# Fitting a helical minibinder to a PAAR motif-containing protein

This site asks a binder to cover exposed nonpolar side chains while accommodating the acidic and basic groups beside them, on a surface built from strands and loops. It belongs to a PAAR motif-containing protein from Saccharopolyspora, and the sequence used may be a single domain of that protein.

Target sequence: MTGKLIDATTALHCPHGGRISAASGSSAVRVDGRQARTAADVFTVIGCPLMINGHRDPCLTVRWNPPSQAVLVDGVPLLLDSTDGQCFGADLVPRGRPVVRGGSEVSSR

The starting design was an 85-residue minibinder that faced the site with its third and fourth helices.

Starting sequence: QNNEELAKKLKNPEEFRKLFEEIISEAKLSDRQRREAYELLSFFLVAMRSIQEEYDEDDREELMARLAIAFIRLILEIIRQANNQ

Folding the sequences together gives this model.
């Protein structure tokens, strides 16, 4: 299972540009000095601009679906940028996968 | 019975939970169906938190109304499926 750890510094967005944020009370898990995000953390979406048929229809929450072989810390799956997930609006219809912004950048060389 | 009138009563987490418990206490759900229903409730409560914390009063009213209608439809679908088993 490969992928980069999602931690408190990872920029996460819904497919429409809303920012995915974790609740402040979910902070106990550290991996190599980084504050890891897990499937037990609660995620909300802030500022999604999506409109459908002239009505505001933003992403509001995220549900992750870690694989059965996910790395566990204290019995809870760690999240990687390869972890499957979906963003949902008020009608609970899937709106697309969470998007990880950032990571290693190759400078123009 | 008017789902829109029921939706108007659903304004906060306590009212969502109250309606949910009334409905599922009368349903004959299997253990699996009951677990799935409670997972759905949890999901609605997280969505409600996002609406109430992140949007202004006008947007909150519209989004909450849509969430309440979706909640009622999904709960009634669970009941319908349980009655057909």
């Amino acid at each position: 299972m490969t992928g980069k750890l999602i931690d408190a510094t990872t920029a996460l967005h819904c497919p429409h540009g809303g920012r995915i944020s974790a609740a402040s009370g979910s902070s106990a898990v550290r991996v190599d000095g980084r504050q890891a995000r897990t499937a037990a953390d609660v995620f909300t979406v802030i500022g999604c601009p999506l409109m459908i048929n002239g009505h505001r229809d933003p992403c509001l929450t995220v549900r992750w679906n870690p694989p059965s072989q996910a790395v566990l810390v204290d019995g809870v799956p760690l999240l990687l940028d390869s972890t499957d997930g979906q963003c949902f609006g008020a009608d609970l219809v899937p709106r697309g996968r969470p998007v990880v912004r950032g990571g290693s950048e190759v400078s123009s060389r | 019975q008017n789902n829109e009138e029921l939706a108007k009563k659903l304004k906060n987490p306590e009212e969502f939970r109250k309606l949910f418990e009334e409905i599922i206490s009368e349903a004959k759900l299997s253990d699996r169906q009951r677990r799935e229903a409670y997972e759905l409730l949890s999901f609605f409560l997280v969505a409600m938190r996002s609406i109430q914390e992140e949007y202004d009063e006008d947007d909150r009213e519209e989004l909450m109304a849509r969430l309440a209608i979706a909640f009622i439809r999904l709960i009634l679908e669970i009941i319908r499926q349980a009655n057909n088993q």

All structures and binding changes described here came from computation, and none was measured at the bench. Each mutant was made from the template, meaning the best design up to that point, and compared with it. Every swap was in the binder.

## 1. Valine 46 to serine, alanine 47 to glycine, arginine 66 to glutamate

These swaps were predicted to weaken binding, and the starting design remained the template. The mutant could not be placed reliably on the target. In helix 3, Val46 and Ala47 had rested on target Val42 and Leu60, while Arg66 in helix 4 had formed salt bridges with target Asp57 and Asp91. Glutamate would probably repel those aspartates, although lost packing or a helix loosened by glycine could also have contributed.

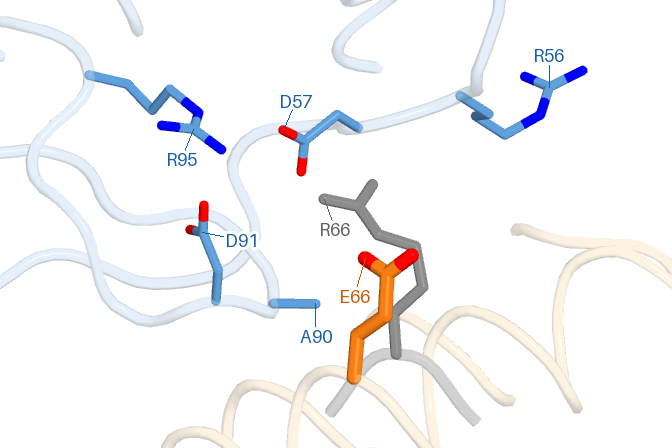
Arginine 66 to glutamate near target Asp57 and Asp91, with the old side chain gray, the new one orange and target residues blue. Each close-up shows one of several predicted models, with close polar atoms joined by dashes; the text counts only contacts that most of the models share.

## 2. Alanine 47 to isoleucine

Predicted affinity increased with this swap, and the mutant became the template. Alanine had touched target Leu60, whereas isoleucine lay against the next strand residue, Thr61. Binder Phe43 shifted from target Phe88 and Leu92 toward Val42, binder Ser50 lost a hydrogen bond to the target's Val45 backbone, and helix 4 gained packing against target Ala90 and Leu92. The larger nonpolar side chain probably filled the space over the strand better.

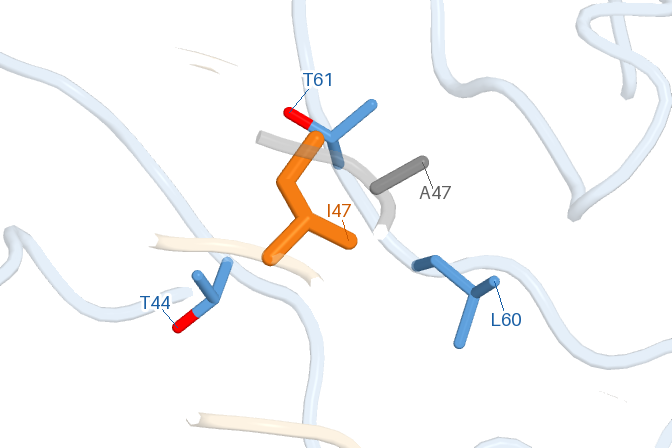
Alanine 47 to isoleucine beside target Thr44, Leu60 and Thr61.

## 3. Phenylalanine 43 to methionine, phenylalanine 44 to serine, valine 46 to threonine

The calculation favored these helix 3 swaps, and all were carried forward. Met43 kept phenylalanine's contact with target Val42 but not those with Thr61 and Arg63, and Thr46 stayed against Val42 as valine had. Ser44 gave up target Leu92, which binder Phe71 now reached. The contacts did not explain the gain, and no single swap could be credited.

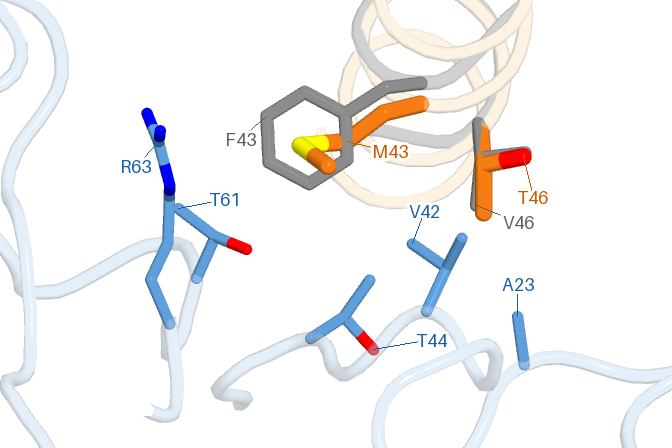
Phenylalanine 43 to methionine and valine 46 to threonine, with target Val42, Thr61 and Arg63.

## 4. Serine 50 to glutamine

This swap left predicted affinity about the same and was not kept. Serine in helix 3 had lain against target Thr44, and the longer glutamine reached Ile46 on the same strand as well. The extra contact brought no evident benefit.

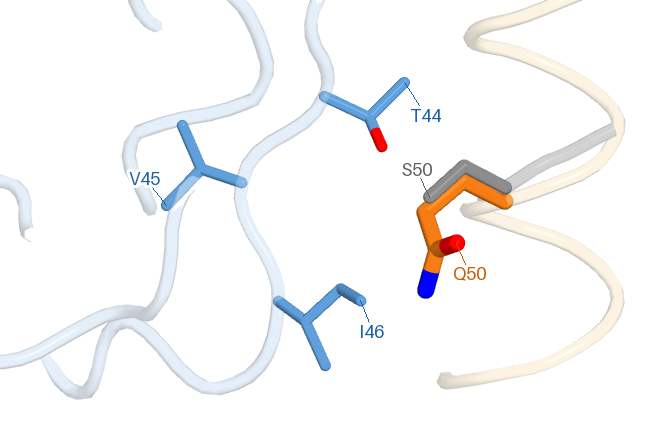
Serine 50 to glutamine alongside target Thr44, Val45 and Ile46.

## 5. Glutamate 62 to tyrosine, arginine 66 to lysine, leucine 67 to asparagine

The modelled interface deteriorated sharply with these helix 4 swaps, leaving no dependable bound arrangement. Glu62 had made no lasting contact, Arg66 had paired with target Asp57 and Asp91, and Leu67 had covered target Ala90. Since lysine preserved the positive charge, the polar asparagine facing a nonpolar spot was a plausible cause, but it was not tested alone.

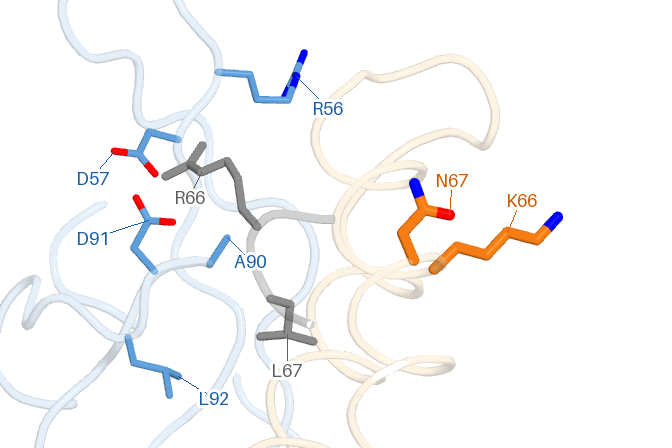
Arginine 66 to lysine and leucine 67 to asparagine, overlaid on the template's pose near target Asp57, Ala90 and Asp91.

## 6. Isoleucine 47 to leucine, glutamate 54 to isoleucine, arginine 66 to tyrosine

This combination was predicted to impair binding severely, and the binder's position became uncertain. In the template, Ile47 had met target Thr61 and Glu54 had leaned on target Ile46. Tyrosine could not reproduce the salt bridges of binder Arg66, a likely cost, though the helix 3 swaps may have added to it.

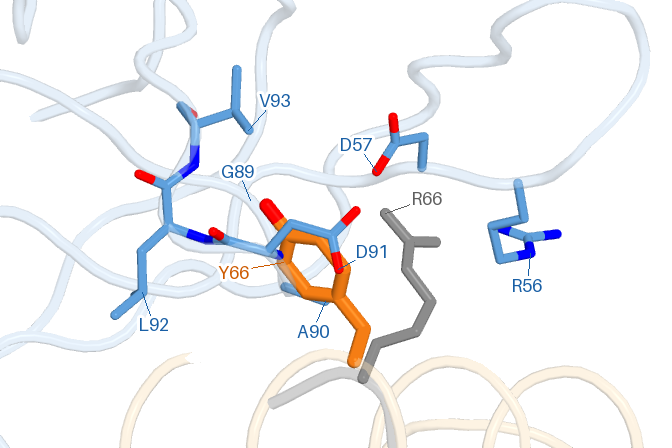
Arginine 66 to tyrosine, superimposed on the template's pose among target Arg56, Asp57 and Asp91.

## 7. Arginine 66 to methionine, leucine 67 to glutamine, leucine 74 to threonine

Predicted affinity fell steeply, and no trustworthy complex emerged. Methionine removed the charge facing target Asp57 and Asp91, while glutamine put an amide where leucine had covered target Ala90. Binder Leu74 had only grazed target Leu92, so the other two swaps seemed the likelier causes.

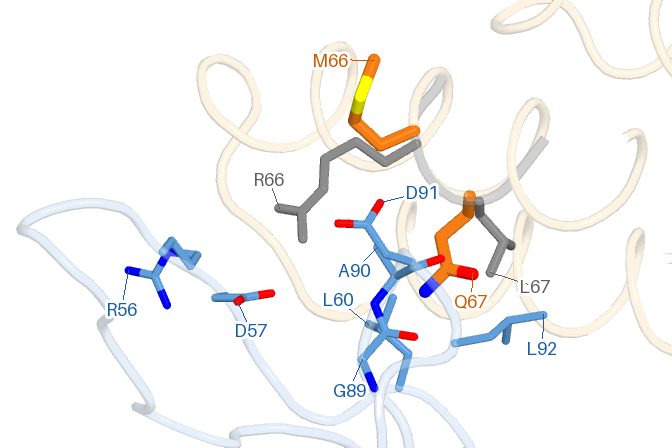
Arginine 66 to methionine and leucine 67 to glutamine, placed on the template's pose by target Asp57, Ala90 and Asp91.

## 8. Isoleucine 47 to phenylalanine, arginine 66 to tyrosine, phenylalanine 71 to tyrosine

The calculation strongly disfavored this aromatic set and could not settle on a binding position. The original side chains had engaged target Thr61, the loop aspartates and Leu92, respectively. Loss of the positive charge at binder position 66 was again a suspect, along with possible crowding by a ring at 47.

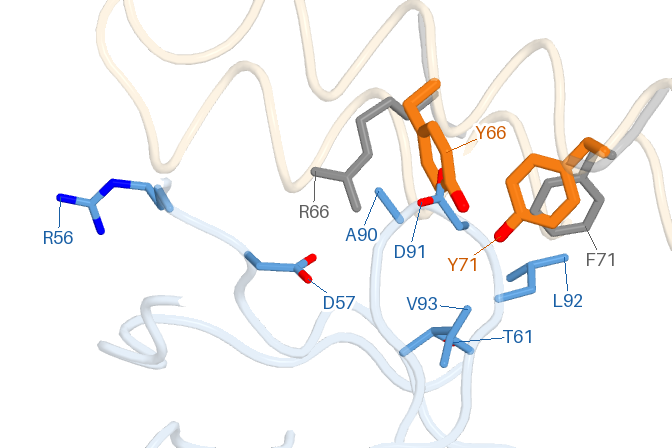
Arginine 66 to tyrosine and phenylalanine 71 to tyrosine, overlaid on the template's pose with target Asp57, Asp91 and Leu92.

## 9. Leucine 67 to phenylalanine, alanine 70 to proline, leucine 74 to glutamate

These helix 4 swaps were predicted to weaken binding greatly. Phe67 met target Leu60 instead of Ala90, Pro70 retained alanine's contacts with target Asp91 and Leu92, and Glu74 brushed target Arg63 instead of Leu92. Proline lacks the backbone amide hydrogen that a helix uses, so it may have strained the fold even with its contacts intact.

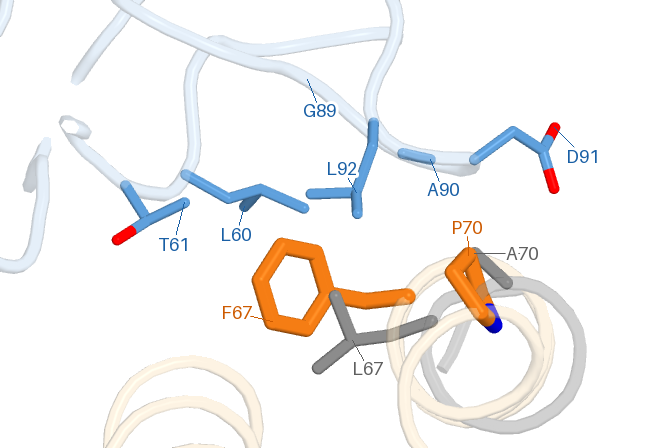
Leucine 67 to phenylalanine and alanine 70 to proline, with target Leu60, Ala90, Asp91 and Leu92.

## 10. Isoleucine 47 to leucine, arginine 66 to serine, leucine 67 to glycine

A large decrease in predicted affinity followed, with no reliable placement of the binder. Leucine reshaped the side chain facing target Thr61, serine offered no charge to target Asp57 and Asp91, and glycine had no side chain to cover Ala90. Together, the last two probably removed much of helix 4's hold on the target loops.

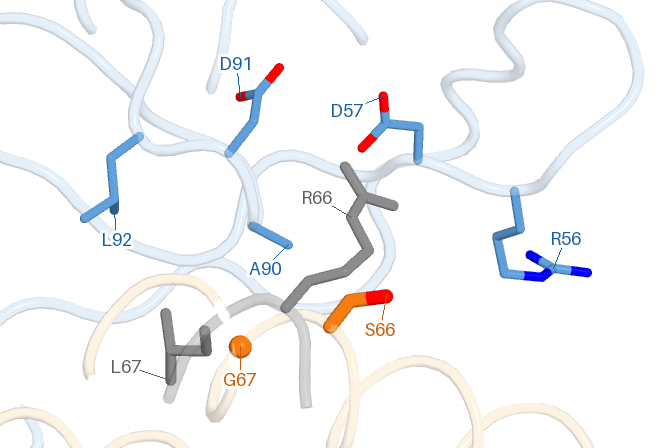
Arginine 66 to serine and leucine 67 to glycine near target Asp57, Ala90 and Asp91.

## 11. Serine 50 to tyrosine

The calculation disfavored this swap. Tyrosine lay against target Thr44 just as serine had, so the contacts offered no explanation. Because glutamine had been tolerated here, a rigid ring may have suited the space beside the strand less well than a flexible chain.

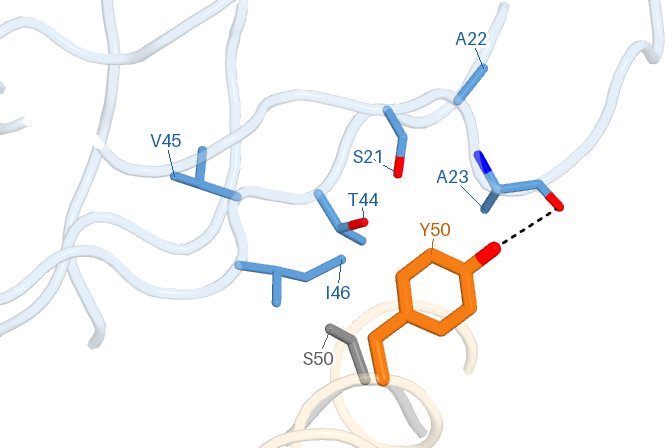
Serine 50 to tyrosine beside target Thr44, Val45 and Ile46.

## 12. Aspartate 59 to tyrosine

Predicted affinity decreased with this helix 4 swap. Aspartate had formed a salt bridge with target Arg56, whereas tyrosine simply rested against Arg56 and Pro58. Binder Tyr55, in the loop between the helices, lost its own contacts with those residues. The new ring apparently displaced a neighbor while sacrificing a charge pair.

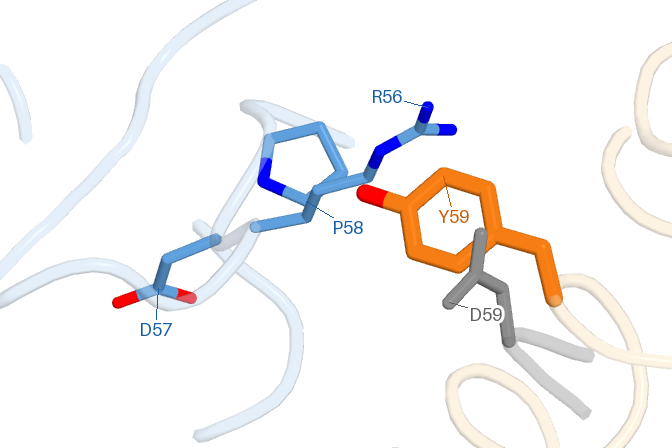
Aspartate 59 to tyrosine with target Arg56, Asp57 and Pro58.

## 13. Aspartate 59 to asparagine, alanine 70 to tryptophan, leucine 74 to phenylalanine

The modelled interface deteriorated badly. Asn59 lost the salt bridge and scarcely reached target Arg56. Trp70 stayed against target Asp91 and Leu92 and added a hydrogen bond to the Asp91 backbone, but binder Phe71 lost Leu92 and Phe74 found no stable partner. The missing charge, the added bulk or both may have outweighed the new bond.

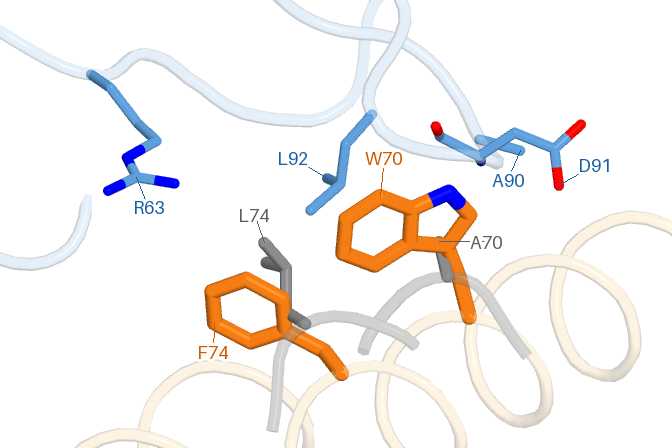
Alanine 70 to tryptophan and leucine 74 to phenylalanine, with target Arg63, Asp91 and Leu92.

## 14. Isoleucine 47 to glutamine, isoleucine 51 to methionine, tyrosine 55 to methionine

These swaps were predicted to impair binding greatly, and the bound geometry was left unresolved. Ile47 had covered target Thr61, Ile51 target Leu60, and Tyr55 target Arg56 and Pro58. Putting more flexible side chains along this whole stretch, with a polar one at 47, probably loosened the packing.

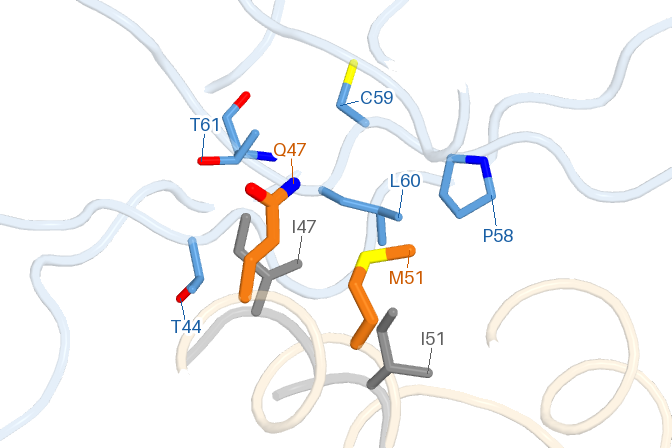
Isoleucine 47 to glutamine and isoleucine 51 to methionine, superimposed on the template's pose by target Pro58, Leu60 and Thr61.

## 15. Isoleucine 47 to asparagine

On its own, this swap sharply decreased predicted affinity. Asparagine formed a hydrogen bond with target Thr61 in place of isoleucine's packing, and binder Met43 gained contact with target Arg63. As asparagine and isoleucine are fairly close in size, the result pointed to a need for nonpolar surface here. The hydrogen bond probably did not repay the cost of taking an amide out of water.

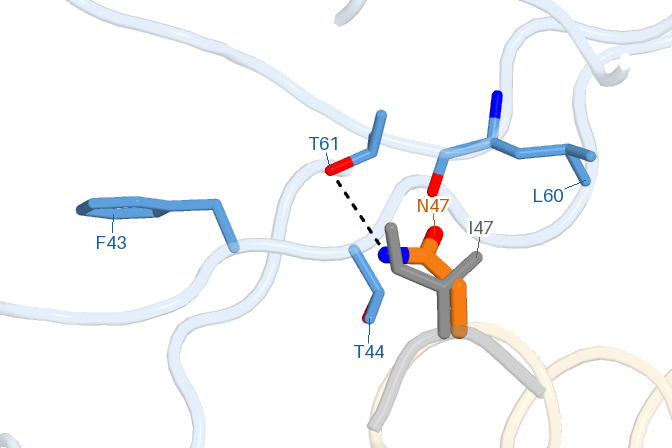
Isoleucine 47 to asparagine next to target Leu60 and Thr61.

## 16. Methionine 48 to alanine, serine 50 to glutamine, arginine 66 to lysine

Together these swaps were predicted to strengthen binding, and the mutant became the template. Position 48 made no lasting target contact before or after. Gln50 kept target Thr44 and added Leu60 and a hydrogen bond to the Val45 backbone. Lys66 retained the salt bridge to target Asp57 and contact with Ala90, but now only rested against Asp91.

Elsewhere, binder Ser42 gained hydrogen bonding to target Arg63 and Met43 reached target Thr61, while binder Thr46, Glu54 and Phe71 lost contacts. Glutamine alone had changed little, so the gain presumably involved the other swaps or the combination. The tolerance of lysine also suggested that mutant 5 had suffered from its changes at 62 or 67.

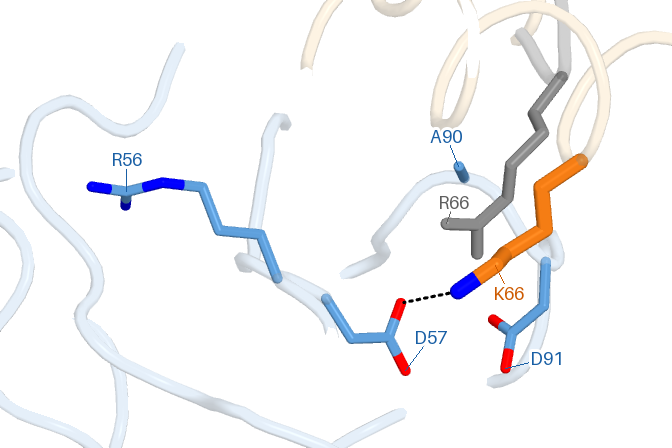
Arginine 66 to lysine among target Arg56, Asp57, Ala90 and Asp91.

## 17. Aspartate 59 to methionine, glutamate 62 to glutamine, leucine 67 to valine

Against the new template, these helix 4 swaps were disfavored by the calculation. Met59 touched target Arg56 without a salt bridge, Gln62 lost glutamate's hydrogen bond and packing with target His55, and the shorter Val67 reached target Ala90 but no longer Leu92. Any of these losses could have mattered, and the first echoed mutant 12.

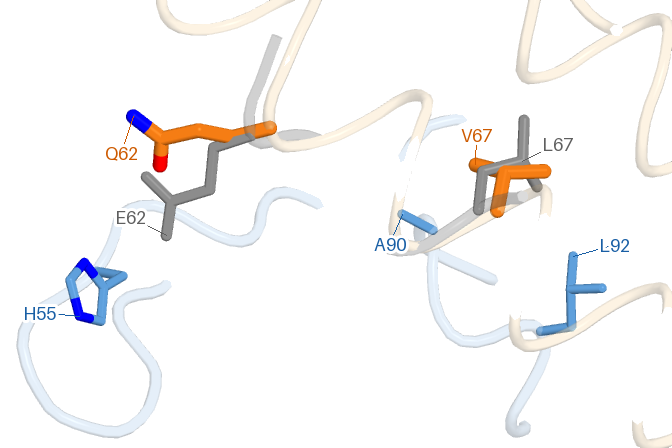
Leucine 67 to valine and glutamate 62 to glutamine, with target His55, Ala90 and Leu92.

## 18. Glutamate 39 to threonine, tyrosine 55 to glutamine, leucine 74 to isoleucine

Predicted affinity was essentially unchanged, so the template stayed. Thr39 settled against target Arg63, which glutamate had only grazed, and Ile74 kept target Leu92. Gln55 gave up target Arg56, Pro58 and Leu60, and binder Ser42 lost its hydrogen bonding to Arg63. New packing by binder Thr46 and Ile47 may have offset these losses.

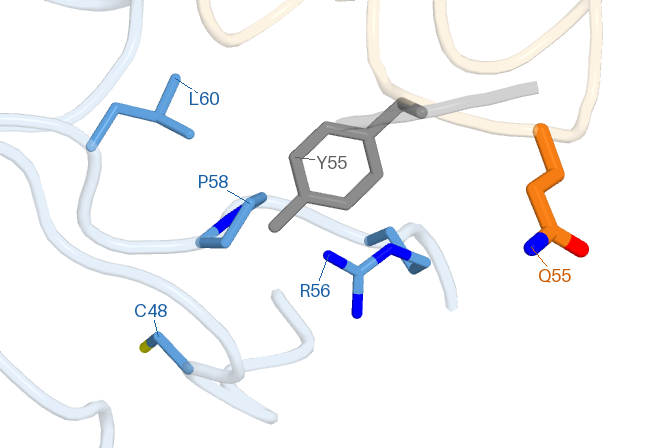
Tyrosine 55 to glutamine near target Arg56, Pro58 and Leu60.

## The resulting design and what the target wants

Mutant 16 was the best design overall, with a confidently modelled interface and predicted binding far better than at the start. It carried Met43, Ser44, Thr46, Ile47, Ala48, Gln50 and Lys66, accumulated from mutants 2, 3 and 16.

Final sequence: QNNEELAKKLKNPEEFRKLFEEIISEAKLSDRQRREAYELLSMSLTIARQIQEEYDEDDREELMAKLAIAFIRLILEIIRQANNQ

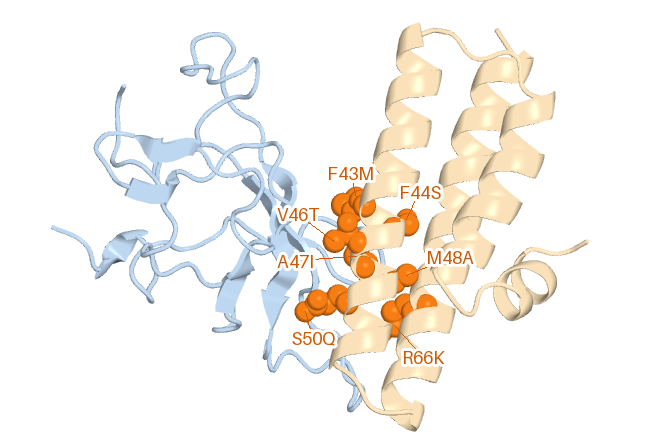
The whole final complex, with the target pale blue, the binder pale orange and side chains that differ from the start as orange spheres.

The predictions favored a nonpolar center over target Leu60 and Thr61. Isoleucine at binder position 47 had the clearest support from single swaps, with Met43 and Ile51 packing on either side. In helix 4, Leu63 covered target Pro58, while Leu67, Ala70 and Leu74 lined the target loop from Ala90 to Leu92. Every mutant that replaced Leu67 or Ala70 was disfavored, though each carried other swaps too.

Around that center, the calculation favored complementary charges: aspartate at binder position 59 for target Arg56, and lysine or arginine at 66 for target Asp57, although 66 was never changed alone. Binder Ser42, Gln50 and Glu62 supplied hydrogen bonds to target Arg63, the Val45 backbone and His55, but their individual value was not established.

The predictions argued most directly against asparagine at binder position 47 and tyrosine at 50 or 59. With less certainty, they also discouraged removing the positive charge at 66, making 67 polar, smaller or aromatic, and placing proline or tryptophan at 70.